Interviewer: The target is the Clp protease adapter protein ClpS from Helicobacter pylori: MKMHQIPTPTMSQVIMLNDSITTAEFMVSALRDFFDKPLEEAQKLMLSIHRDGDGVCGVYPYEIAIYKAVCVRDKARARFPLRLMVQEVK

The starting design is an 84-residue minibinder: MSRLERMAERLLEVYNIGIESYSVEELREIIREAEETMAEEGPSPDEVINAQLDDLGLTVQLTARTAARILAMAREALREAEAQ

The predicted pose of the binder on its target:
Amino acid sequence: MKMHQIPTPTMSQVIMLNDSITTAEFMVSALRDFFDKPLEEAQKLMLSIHRDGDGVCGVYPYEIAIYKAVCVRDKARARFPLRLMVQEVK
Amino acid sequence: MSRLERMAERLLEVYNIGIESYSVEELREIIREAEETMAEEGPSPDEVINAQLDDLGLTVQLTARTAARILAMAREALREAEAQ
């Protein structure tokens, strides 16, 4: 069994995708809770996601980006179909 | 869905769920198949691969270079597991 994981230097962005079911309240709470956005910034980003279809929540090392995206999905999964994308950045 | 995308999907599911959740034999098979796919497809390092992790509700977009790196890390973990 692997006892240590070597961190990847690959930076990745987490992208939140809009849908017609997930509430603005949930999206704002997720942005605050998992992506450390202050309330005003989270509200602006939520509106931007609604307008544009998606938005960047933050940029992190790959493993952290995946962890945060999974945390959001775990909170959403019984209630909302909210999807996220983890995309490698240069 | 391309062969590269299917390979990436399976590899990333193993990596994201946790390598320790799979038997040594399962890991060996997954890694061998991924290595064969990379060799036979021969993608450029900058080729973009989209892995759909539908059970997690995620899409992961990475370059072939990063997929190769993840595969190399999985192989090292397998080597360590086999050496116990």

How does it sit?

Designer: Every structure and binding effect here is computed, not measured. The binder's second strand pairs with a target strand, with backbone hydrogen bonds from Gly57, Thr59 and Gln61 to the target's Leu84, Val86 and Glu88. Binder Leu58 rests against target Ala69 and Leu84, while binder Thr63 and Thr66 hydrogen-bond to target Glu88. From the binder's first helix, Asn16 reaches target Tyr62.

Interviewer: Does T59D strengthen or weaken the complex?

Designer: It is predicted to weaken it greatly. Binder Thr59 pairs with the target strand, touches its Met85 and hydrogen-bonds to its Arg83. Aspartate might seem to suit that arginine, but the variant has no reliable pose to explain the loss.

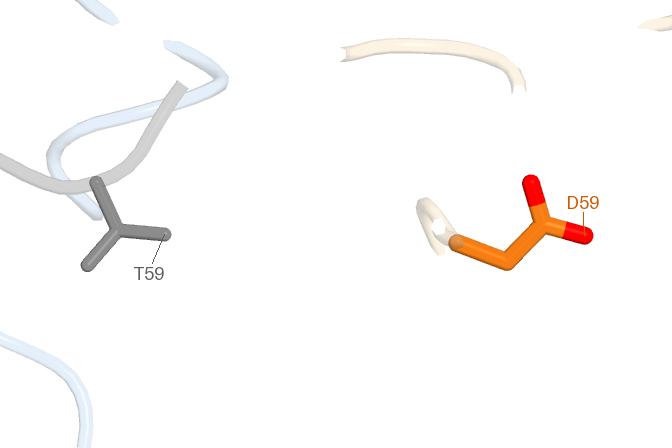
T59D, with the old binder laid onto the new pose; close-ups show old side chains gray, new ones orange and any nearby target residues blue. Dashes in these pictures mark polar contacts in a single prediction; only those that persist from model to model count as bonds in the text.

Interviewer: Briefly, how does S21E change binding?

Designer: It slightly erodes predicted binding. Neither residue at this loop position holds a target contact. Elsewhere, binder Gln61 loses its hydrogen bond to target Gln87 while other contacts appear, so the cause is unclear.

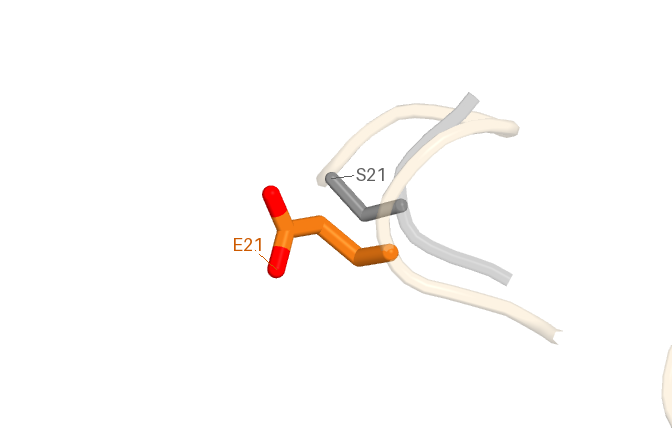
S21E, with no target residue close enough to draw.

Interviewer: Does I19P/S21E/G57E/T59D hurt binding?

Designer: No, modelled binding is essentially unchanged. Binder Pro19 and Glu21 gain contacts with target His4 and Lys2, respectively. Glu57 trades glycine's backbone bond for salt bridges to target Arg73 and Arg77, and Asp59 pairs with target Arg83. These bring no net gain, so the start remains the parent.

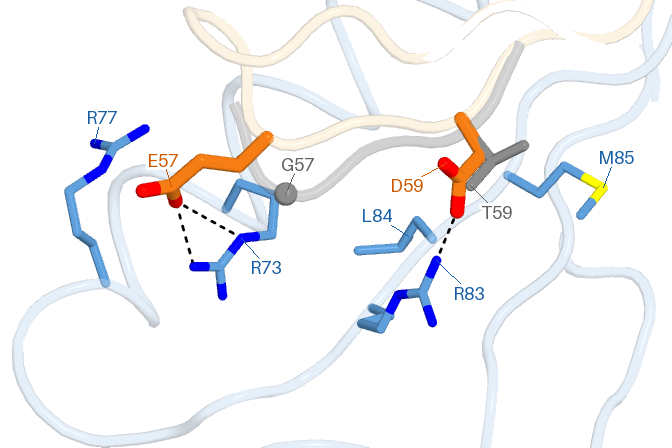
T59D and G57E, with target Arg73, Arg77 and Arg83.

Interviewer: What's the verdict on A81W?

Designer: Indifferent, with no real change predicted. Neither alanine nor tryptophan at this third-helix position engages the target steadily, though binder Tyr15 picks up hydrogen bonds to the target's backbone.

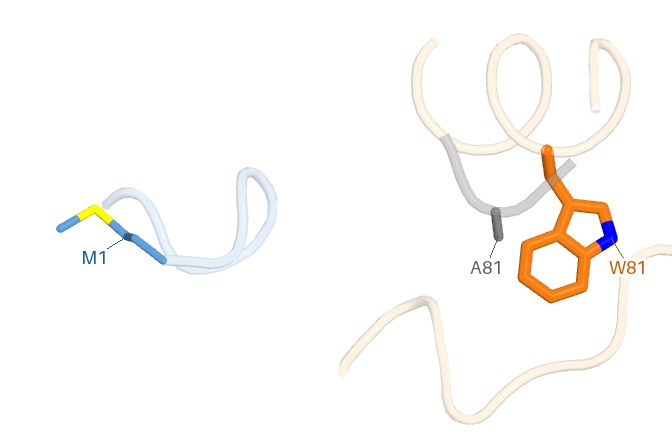
A81W, with target Met1.

Interviewer: Tighter or looser after I19P/V48P/G57E/T59D?

Designer: Neither, really, in the prediction. Binder Glu57 and Asp59 again form salt bridges, to target Arg73 and Arg83. Pro19 finds no lasting partner, and Pro48 only grazes target Lys90.

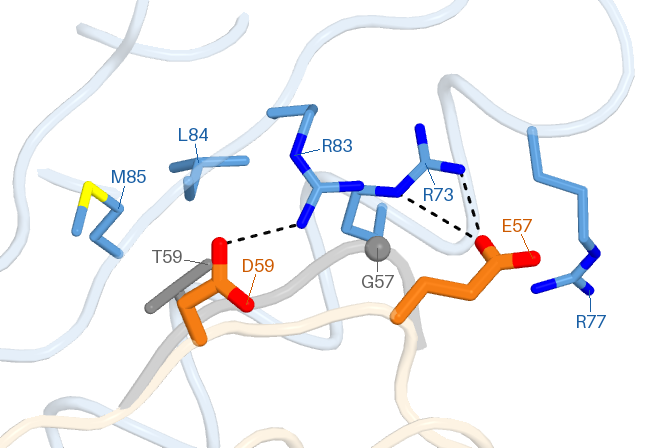
T59D and G57E, with target Arg73, Arg83 and Met85.

Interviewer: Does Q84R leave binding intact?

Designer: No, it impairs computed binding. The binder's last residue goes from no steady contact to brushing target Met3. Binder Leu58 also exchanges target Leu84 for Ile66, which may signal a less favorable seating of the strand.

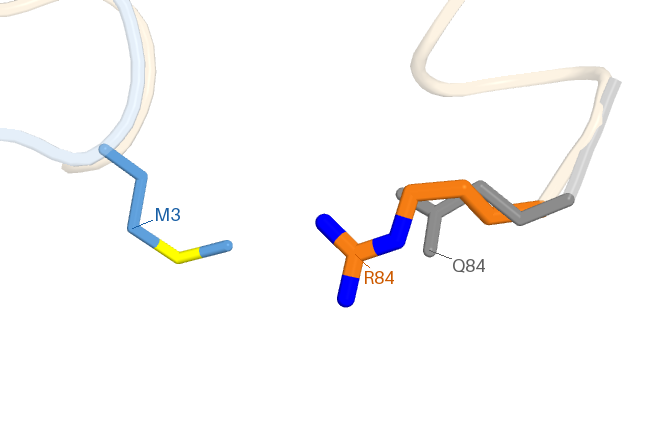
Q84R, with target Met3 and the old binder laid onto the new pose.

Interviewer: Does I19P/G57E/T59D/L62I strengthen or weaken the complex?

Designer: It strengthens the modelled complex and becomes the parent. Binder Pro19 now lies against target His4. Glu57 bridges target Arg73 and Arg77, and Asp59 pairs with target Arg83 while keeping both of threonine's backbone bonds. Acids plausibly suit this basic patch, but this variant alone cannot assign credit. Binder Ile62, like the leucine, hardly reaches target Glu88.

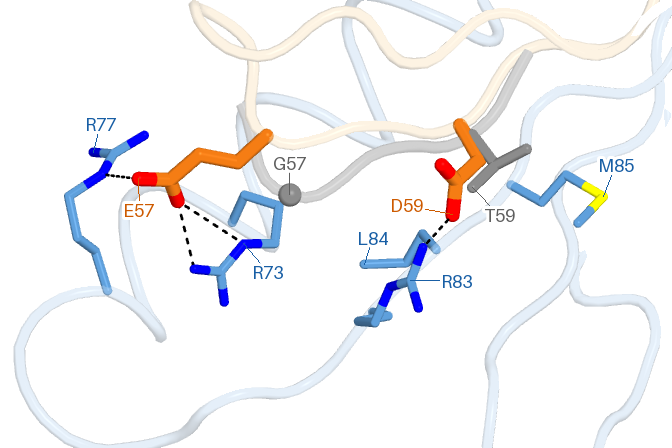
T59D and G57E, with target Arg73, Arg77, Arg83, Leu84 and Met85.

Interviewer: What does Y15A/N16L/T66F/R69Q do?

Designer: It sharply erodes predicted binding, leaving no dependable pose. In the parent, binder Tyr15 hydrogen-bonds along the target's N-terminal loop, Asn16 and Thr66 bond to target Tyr62 and Glu88, and Arg69 leans on target Pro7 and Thr8. Removing so many polar groups probably costs these anchors, though no single change can be blamed.

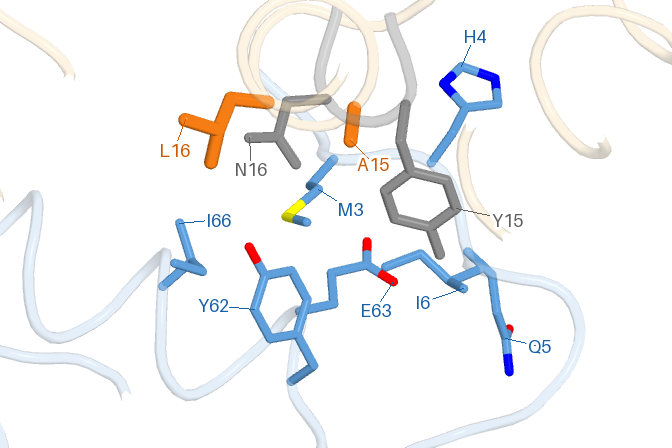
Y15A and N16L, with target His4, Gln5, Ile6, Tyr62 and Glu63.

Interviewer: Does V48P hurt binding?

Designer: No, it is predicted to help, and it is carried forward. Neither residue at this first-strand position holds the target, so proline may act by restricting the binder's backbone. Binder Leu12 gains contact with target Tyr62, while two other contacts lapse. This design differs from I19P/V48P/G57E/T59D only by L62I, which suggests that the isoleucine helps too.

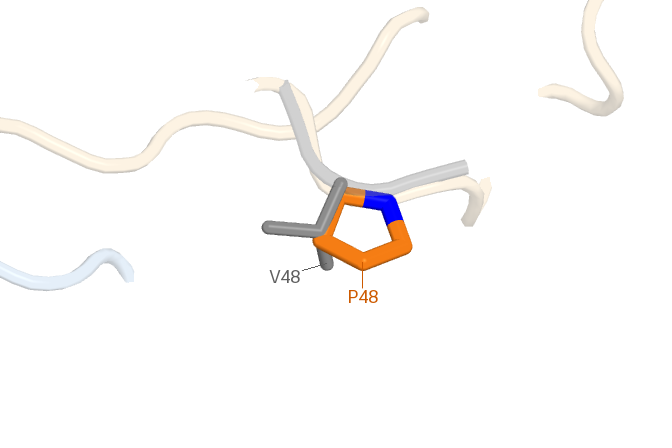
V48P, with no target residue near enough to show.

Interviewer: What's the verdict on D46Y/Q61W/T63N/M73T?

Designer: Unfavorable, with far weaker binding expected and no trustworthy pose. In the parent, Asp46 forms a salt bridge with target Lys90, Gln61 and Thr63 hydrogen-bond to target Gln87 and Glu88, and Met73 touches target His4. Lost charge, added bulk on the strand or lost packing could each be responsible.

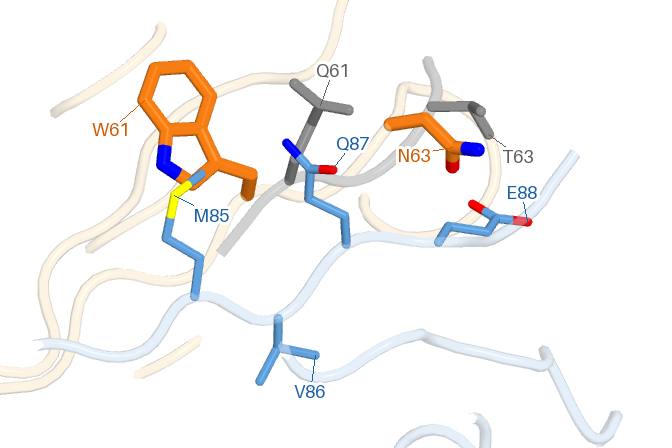
Q61W and T63N, with target Met85, Val86, Gln87 and Glu88.

Interviewer: Tighter or looser with S21E on this parent?

Designer: Neither, by the prediction. Like serine, the glutamate has no steady partner, and the few packing contacts gained elsewhere make no real difference.

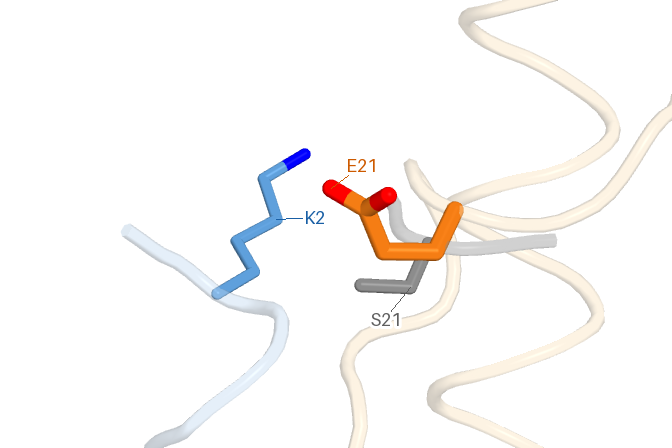
S21E, with target Lys2.

Interviewer: Does I17G leave binding intact?

Designer: Yes, and predicted binding improves slightly, making this the parent. Neither residue at this first-helix position keeps a target contact. Nearby, binder Tyr15 regains its packing against target Ile6, so the effect may be indirect.

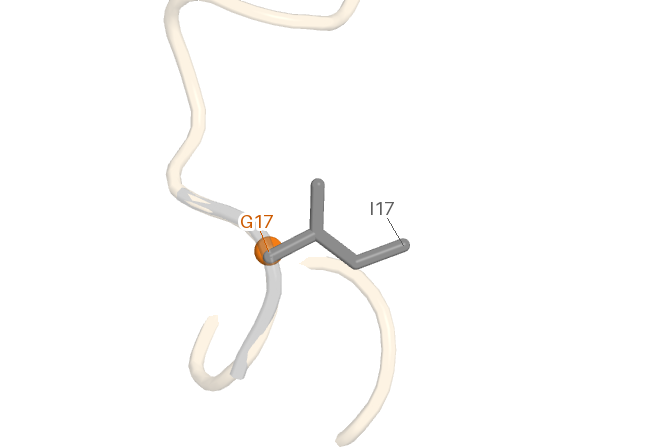
I17G, with no target residue within drawing range.

Interviewer: Does R69A strengthen or weaken the complex?

Designer: It does neither in the model, so arginine stays. It only skims target Pro7 and Thr8, and alanine can sit against Pro7, suggesting that the long, charged side chain is dispensable.

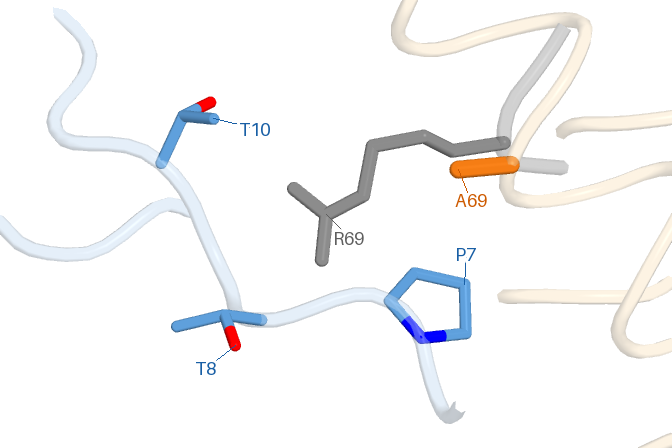
R69A, with target Pro7, Thr8 and Thr10.

Interviewer: How does T63K change binding?

Designer: It leaves predicted binding as is, and is not kept. Lysine loses threonine's side-chain hydrogen bond to target Glu88, but retains the backbone bond and packing there and also touches target Lys90.

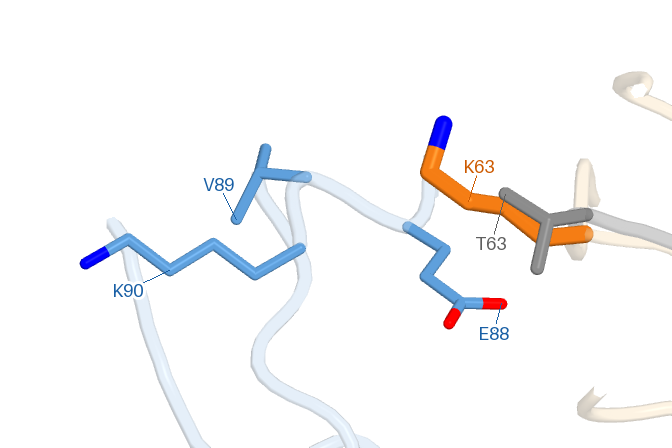
T63K, with target Glu88, Val89 and Lys90.

Interviewer: Which design is best overall?

Designer: The one carrying I17G/I19P/V48P/G57E/T59D/L62I, predicted to bind far better than the start, with a confidently modelled interface: MSRLERMAERLLEVYNGGPESYSVEELREIIREAEETMAEEGPSPDEPINAQLDDLELDVQITARTAARILAMAREALREAEAQ

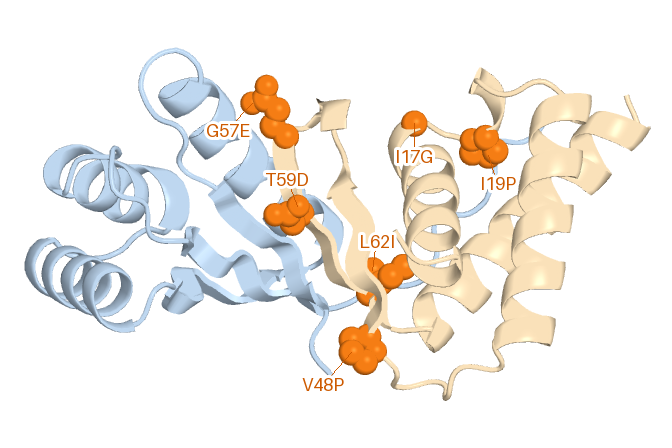
The final complex, with the target pale blue, the binder pale orange and side chains that differ from the start as orange spheres.

Interviewer: What does this target want from a binder?

Designer: The predictions favor a strand whose positions 59, 61 and 63 make backbone hydrogen bonds to target Leu84, Val86 and Glu88, with binder Gln61 also bonding to target Gln87. Position 63 accepts threonine or lysine. Acids at binder positions 57 and 59 complement target Arg73, Arg77 and Arg83, though they come out ahead only in designs that also carry Ile62. Binder Pro48 and, slightly, Gly17 seem to help indirectly.

Beyond the strand, the favored design has hydrogen-bonding side chains, Tyr15, Asn16 and Thr66, facing target Glu63, Tyr62 and Glu88. Its nonpolar Pro19 and Met73 meet target His4, and its Leu56 and Leu58 meet target Val70 and Ala69. The predictions argue against T59D alone, against arginine at the binder's C-terminus, and against replacing several polar anchors at once.